Engineer: The target is a bacterial fibronectin type-III domain-containing protein: MAVSFGVFGTDTMDKIGVYSLRIESEIAPNKWIEEFTVYGSSDPDTFYAMDTIQHGGDFYFDGMPGVKYRAVMVAYAKNASGYEYSKEMACTGRYCE

The starting design is a 64-residue minibinder: MKSAEEIKEVYSIMISTIKNLMEKHKNDPHVVAELKKSLKEAKKEKRGARPPYFVLFIILFLKN

The predicted pose of the binder on its target:
């Protein structure tokens, strides 16, 4: 199973991408537990890009068939003026095949 | 800080990117549904107030 992500800045950024990506599983209706969190610093080539307005990619993980997962992301962008960590964003849950 | 017109151009690039992803994943109804939501949100934000911060928009979905 993979998480596809994209982050767009307001302008060209010195650094832009994924600060953190939390993978959660639904154990009961609308009850999510954390499976794991990956930080962008653990794989900067995947999660960050330099001197650009946007970055996107895929993060692969082994899901258990029949389990519903979602990803929760915090984005990061920095330029000469400052930096930002986004609010958490969650995608729609999906059953692993 | 970009002008309103410059931000509108960035939104146009984002909308094109979402449409390209929808075509790439056209045989995956779950991904298409998520990207349609992203497209609707991006078009709404393009028409709205200019954002004051560095992160403009996020695309996020799961695929098998």
């Amino acid at each position: 199973m993979a998480v596809s992500f994209g982050v767009f800045g307001t302008d060209t950024m010195d650094k832009i991408g994924v600060y953190s990506l939390r993978i959660e599983s639904e154990i009961a209706p609308n009850k999510w537990i954390e499976e794991f969190t990956v930080y962008g610093s653990s794989d900067p080539d995947t999660f960050y890009a330099m001197d650009t307005i946007q970055h996107g990619g895929d993060f692969y993980f082994d899901g258990m068939p029949g389990v519903k997962y979602r990803a929760v992301m915090v984005a990061y962008a920095k330029n000469a003026s400052g930096y930002e960590y986004s609010k958490e964003m969650a995608c729609t849950g999906r059953y692993c095949e | 800080m970009k002008s309103a017109e410059e931000i509108k151009e960035v939104y146009s690039i984002m909308i094109s990117t979402i449409k390209n992803l929808m075509e790439k994943h056209k045989n995956d109804p779950h991904v298409v549904a998520e990207l349609k939501k992203s497209l609707k949100e991006a078009k709404k934000e393009k028409r709205g107030a200019r954002p004051p911060y560095f992160v403009l928009f996020i695309i996020l979905f799961l695929k098998n």

How does it sit?

Analyst: Every structure and outcome here is a computed prediction, and none is a laboratory measurement. The binder's strand, residues 55 to 63, pairs backbone to backbone with target Ala2, Ser4, Gly6 and Phe8. Its first helix rests against target Phe8 and Thr10, and its second reaches target Thr92 and Arg94.

Engineer: The first round is Leu62→Ile. This strand leucine nestles among target Met1, Val3, Phe61, Tyr69, Arg70, Cys91 and Arg94. Would you call the result a stronger or weaker binder?

Analyst: Neither; predicted binding is comparable, so leucine stays. Isoleucine keeps all those neighbours except Arg70, probably because it is similarly sized and nonpolar.

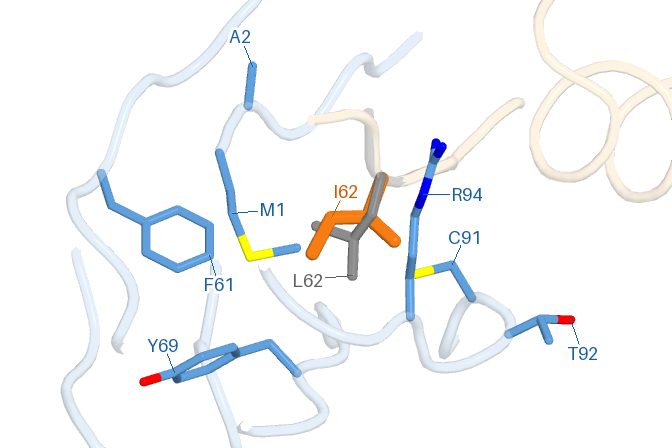
Leu62→Ile, with the old side chain gray, the new one orange, and target residues including Met1, Phe61 and Tyr69 blue. Throughout, dashed lines are the polar contacts of just the one model drawn; a bond that most other predictions lack is treated as absent in the text.

Engineer: Binder Leu60, on the strand, touches target Val3, Phe5, Ala71, Met73, Ala90 and Cys91. Does Leu60→Asn retain less affinity than the working design?

Analyst: No, predicted affinity is about the same, and leucine remains. Asparagine touches target Cys91 and hydrogen-bonds to the backbone of Ala71 and Met89, which may offset the lost packing.

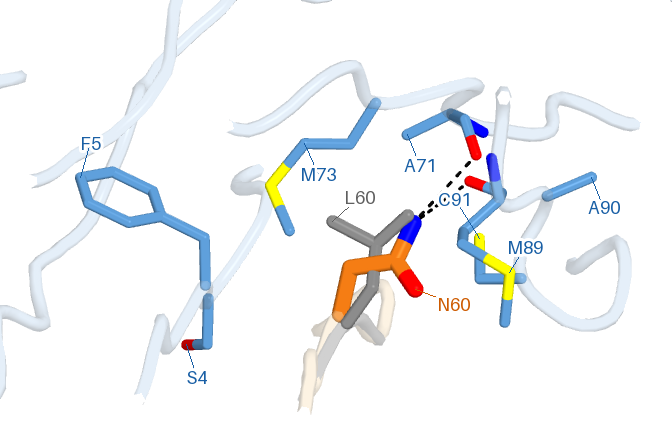
Leu60→Asn with target Ala71, Met89 and Cys91.

Engineer: Binder Val55 starts the strand, against target Ala75, Glu84 and Ser86. Is Val55→Lys a help, a hindrance, or neither?

Analyst: A large predicted help, and it enters the working design. Lys55 takes over binder Phe54's backbone pairing with target Thr10, while binder Leu56 gains target Ala75 and Tyr76. The likely reason is that charged lysine avoids valine's niche, shifting the strand so that leucine settles there.

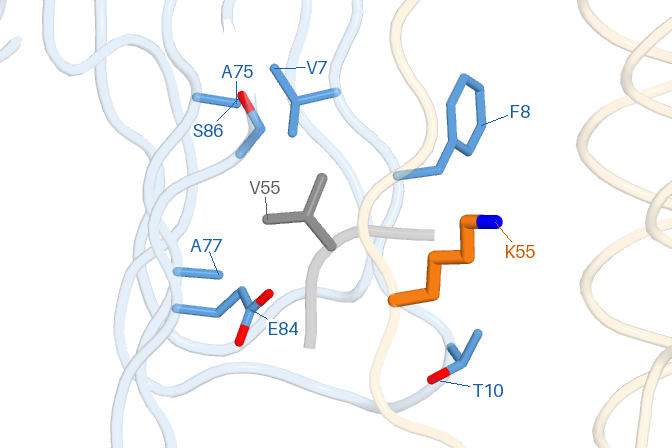
Val55→Lys with target Thr10, Ala75 and Glu84.

Engineer: Next is Ile13→Tyr + Met14→Ile + Ile58→Thr. In the binder's first helix, Ile13 has no lasting contact and Met14 touches target Phe8. On its strand, Ile58 meets target Met73, Ala75 and Met89. Tighter, looser, or the same?

Analyst: Tighter, as modelled, and all three carry forward. Tyr13 joins Ile14 against target Phe8, while Thr58 keeps only Met73. The added aromatic contact may help, but no substitution can be credited alone.

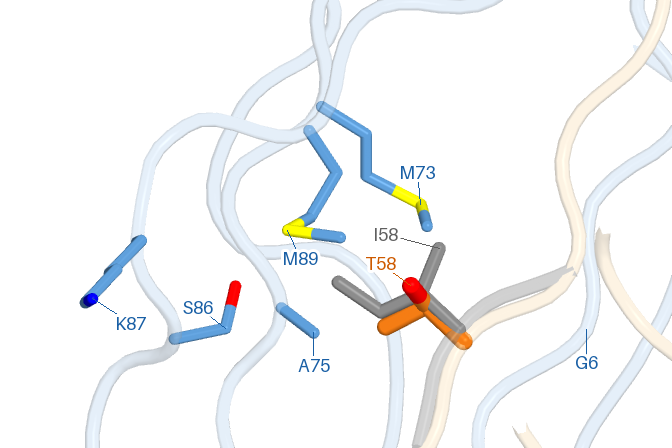
Ile58→Thr with target Met73, Ala75 and Met89.

Engineer: Binder Leu62 still occupies its site by target Met1, Val3 and Tyr69. If Leu62→Ile were made in this new background, would the binder be stronger or weaker?

Analyst: Neither, by prediction, so the working design is unchanged. Again only the target Arg70 contact goes, suggesting that the site accepts either shape.

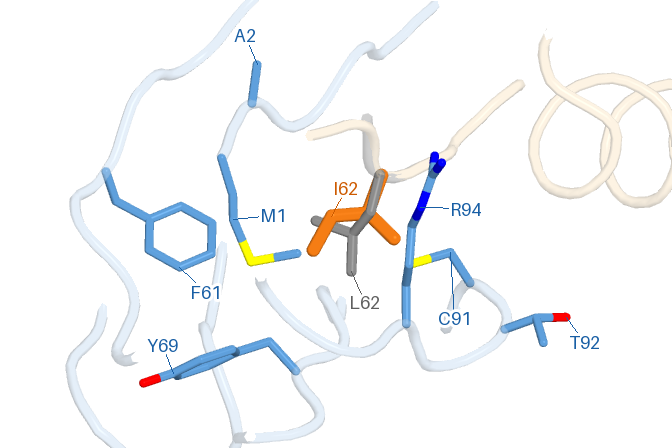
Leu62→Ile with target Met1, Tyr69 and Arg94.

Engineer: Consider Tyr11→Gln + Asp28→Trp + Lys37→Thr. In the binder, first-helix Tyr11 touches target Thr10, loop Asp28 forms a salt bridge with target Arg94, and second-helix Lys37 hydrogen-bonds to target Thr92. Does this variant retain less affinity?

Analyst: Yes, far less in the prediction, and it is dropped. None of the replacements holds a steady target contact, and hydrogen bonds gained elsewhere do not compensate. Losing the original interactions probably explains it, though their shares cannot be separated.

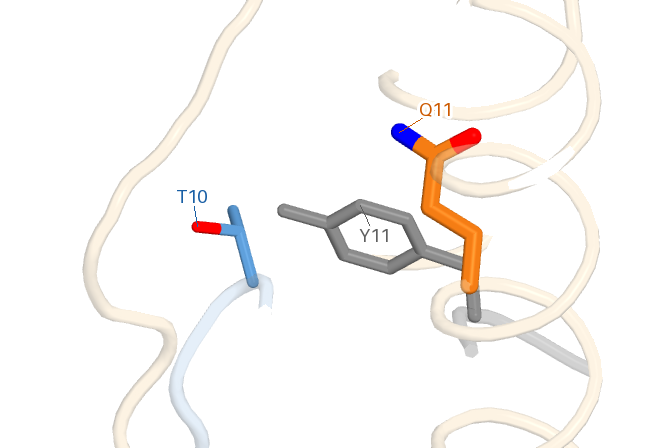
Tyr11→Gln with target Thr10.

Engineer: Binder Lys55 hydrogen-bonds through its backbone to target Thr10. What is your verdict on the reversal, Lys55→Val: help, hindrance, or neither?

Analyst: A predicted hindrance, so lysine stays. Valine returns to target Ala75 and Glu84, and binder Leu56 loses Ala75. That supports the idea that position 55 governs how this end of the strand sits.

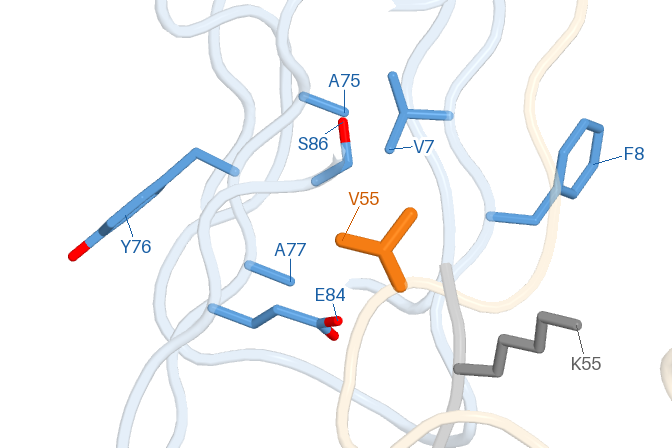
Lys55→Val with target Ala75, Glu84 and Ser86.

Engineer: Binder Thr17, in the first helix, leans on target Phe8. Give a verdict on Thr17→Ile: tighter, looser, or the same?

Analyst: The same, as computed, and threonine is kept. Isoleucine only grazes the ring, while binder Tyr13 trades its Phe8 contact for a hydrogen bond to target Gln54. The extra nonpolar surface seems to go unused.

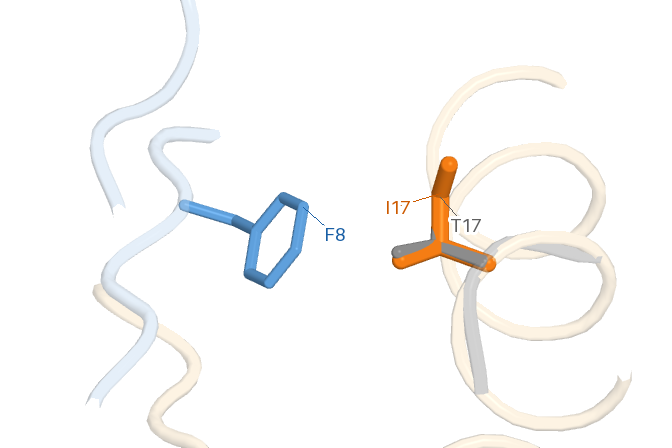
Thr17→Ile with target Phe8.

Engineer: Binder Tyr53, in the loop before the strand, just brushes target Thr10. Would Tyr53→Phe make a stronger or weaker binder?

Analyst: Neither; the prediction is comparable, and tyrosine stays. Phenylalanine makes no persistent contact, so the hydroxyl apparently contributes little here.

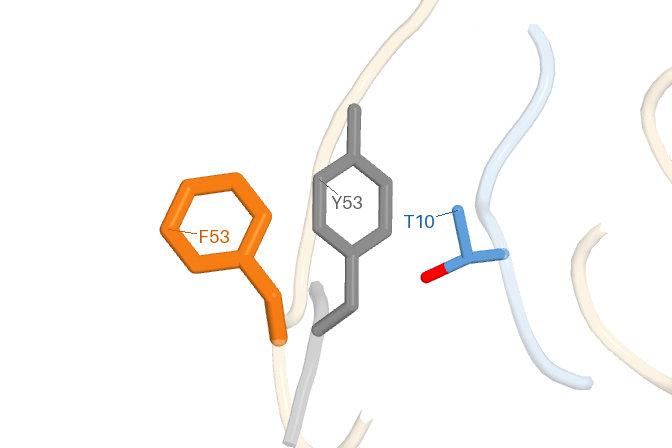
Tyr53→Phe with target Thr10.

Engineer: Binder His30, in the second helix, lies against target Thr92 and Arg94. Does His30→Tyr retain less affinity?

Analyst: No, it is expected to retain about the same, so histidine remains. Tyrosine keeps both contacts and hydrogen-bonds to the Thr92 backbone. Packing lost elsewhere, including binder Leu60 against target Val3, may cancel that gain.

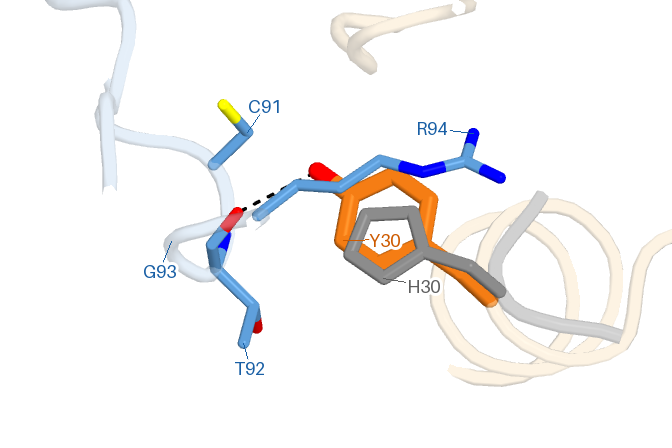
His30→Tyr with target Thr92 and Arg94.

Engineer: This round combines Lys55→Val + Thr58→Ala + Leu62→Ile along the binder's strand. The old residues meet target Thr10, Met73 and the site around Tyr69, respectively. A help, a hindrance, or neither?

Analyst: A hindrance to modelled binding, and none is kept. Val55 again takes binder Leu56's place at target Ala75, Ala58 touches target Met89, and Ile62 keeps most of its neighbours. Valine is the likeliest cause, since it is unfavourable alone, but alanine's effect is not isolated.

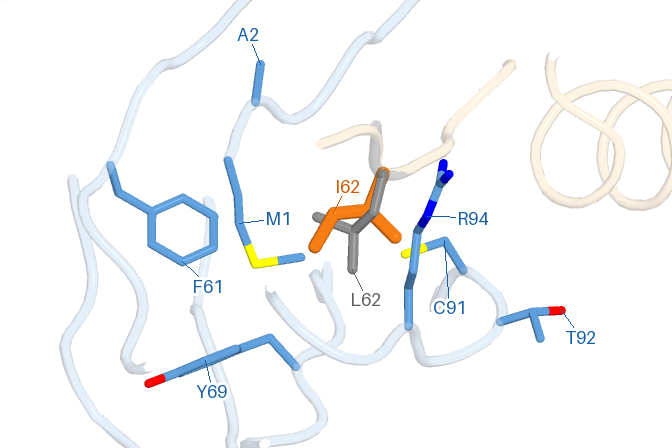
Leu62→Ile with target Phe61, Tyr69 and Cys91.

Engineer: Binder Lys63 ends the strand, pairing with target Ala2, hydrogen-bonding to Ser4 and forming a salt bridge with Asp58. Is Lys63→Thr tighter, looser, or the same?

Analyst: The same, by prediction, and lysine stays. Threonine preserves only the backbone pairing. The lost interactions may be worth little because water competes for such polar groups.

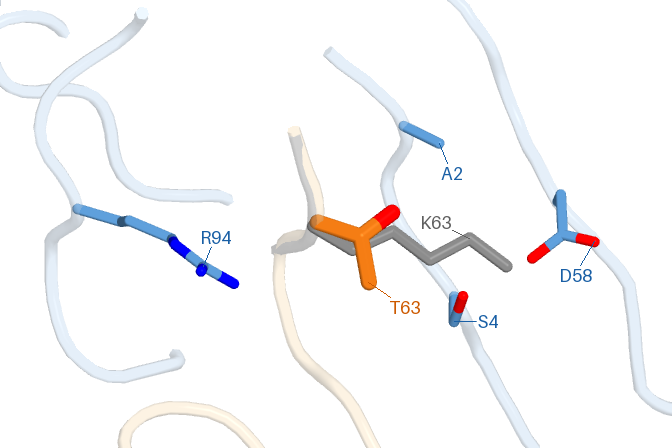
Lys63→Thr with target Ala2, Ser4 and Asp58.

Engineer: Binder Pro52, in the loop before the strand, has no stable contact with the target. With Pro52→His, would you call the binder stronger or weaker?

Analyst: Stronger, as predicted, and it joins the working design. Histidine rests against target Thr10 and hydrogen-bonds to it. Binder Tyr53 gains target Ser81, and binder Phe54 gains target Asn79. A polar ring suits threonine's hydroxyl, and removing proline may also let the loop settle.

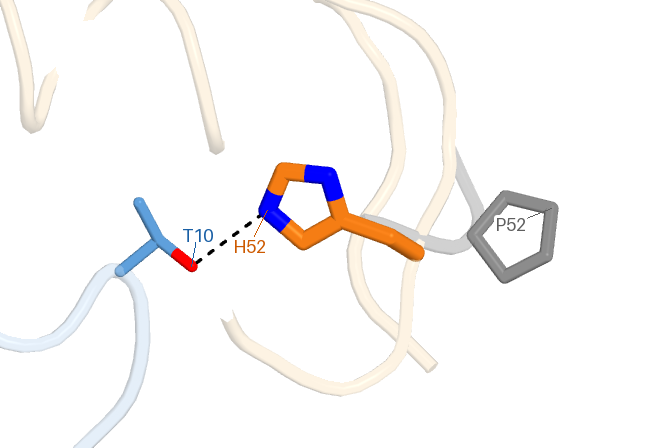
Pro52→His with target Thr10.

Engineer: Binder Val10, in the first helix, touches target Thr10 and Ile53. Does Val10→Ile retain less affinity?

Analyst: No, computed affinity is about level, so valine remains. Isoleucine keeps target Thr10 but loses Ile53, suggesting that the latter contact is not decisive.

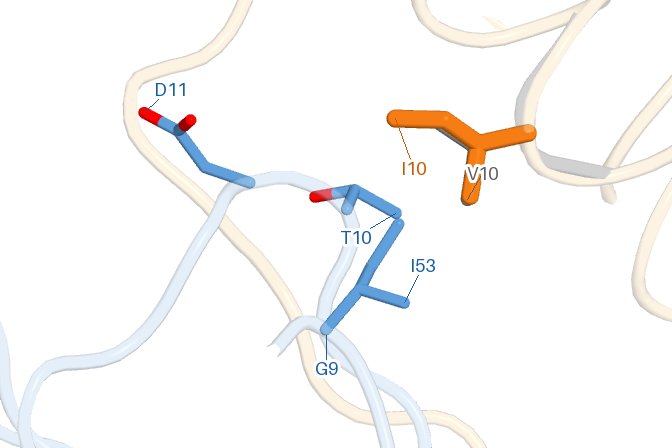
Val10→Ile with target Thr10 and Ile53.

Engineer: Binder Glu34, in the second helix, touches target Cys91 and hydrogen-bonds to Thr92. Would Glu34→Arg help, hinder, or neither?

Analyst: Neither, really, in the prediction, and glutamate stays. Arginine merely skims target Met89 through Thr92, and binder Lys37 also loses its bond to Thr92. The contacts do not explain why this costs so little.

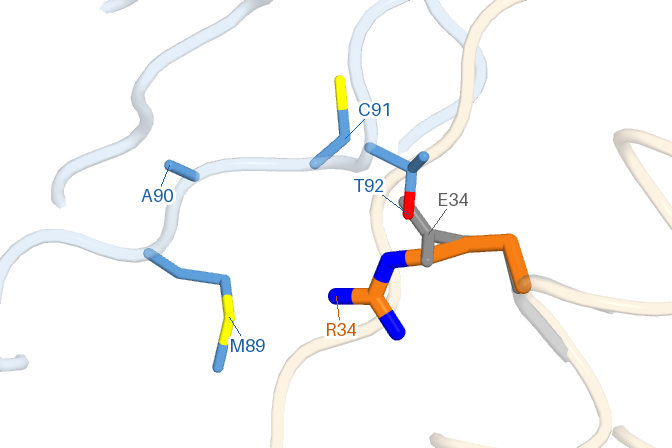
Glu34→Arg with target Met89, Ala90, Cys91 and Thr92.

Engineer: Binder Ile59, mid-strand, pairs with target Gly6 and touches Phe8. Your verdict on Ile59→Asp: tighter, looser, or the same?

Analyst: The same, as modelled, so isoleucine is kept. Aspartate loses Phe8 but preserves the backbone pairing, which is probably this position's main contribution.

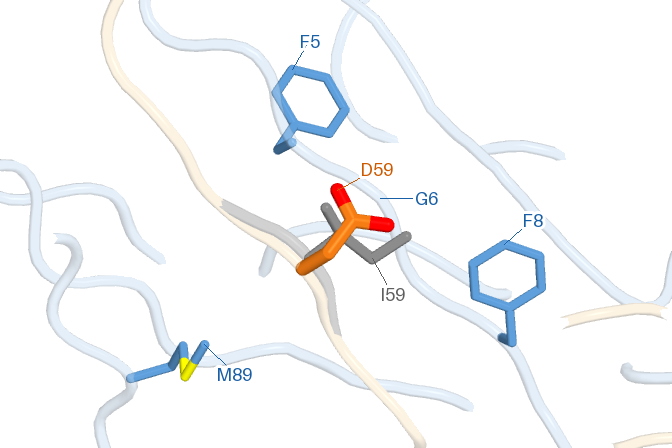
Ile59→Asp with target Gly6 and Phe8.

Engineer: Which design comes out best overall?

Analyst: The one carrying Ile13→Tyr + Met14→Ile + Pro52→His + Val55→Lys + Ile58→Thr. It is predicted to bind far better than the start, with a confidently modelled interface. Its sequence is: MKSAEEIKEVYSYIISTIKNLMEKHKNDPHVVAELKKSLKEAKKEKRGARPHYFKLFTILFLKN

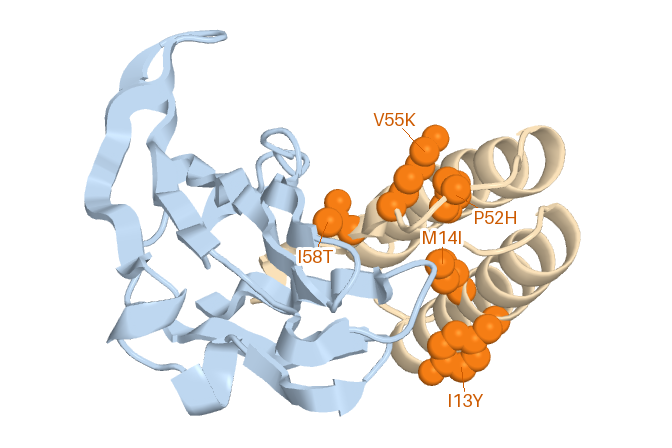
The whole final complex, with the target pale blue, the binder pale orange, and side chains that differ from the start as orange spheres.

Engineer: What does this target want from a binder?

Analyst: The predictions favour a strand whose backbone pairs along target Ala2 to Thr10. The clearest preference is lysine over valine at binder position 55, with binder Leu56 against target Ala75. Histidine is favoured over proline at 52, beside target Thr10. Binder Tyr13, Ile14 and Thr58 are favoured as a set, with the first two covering target Phe8.

Binder position 62 fills a largely nonpolar site with either leucine or isoleucine, while 60 accepts leucine's packing or asparagine's hydrogen bonds. Positions 59 and 63 tolerate the substitutions tried, with their backbone pairing intact. The predictions argue against valine at 55, and against replacing binder Tyr11, Asp28 and Lys37 together. Those supply an aromatic ring for target Thr10, a negative charge for Arg94 and a hydrogen-bond donor for Thr92.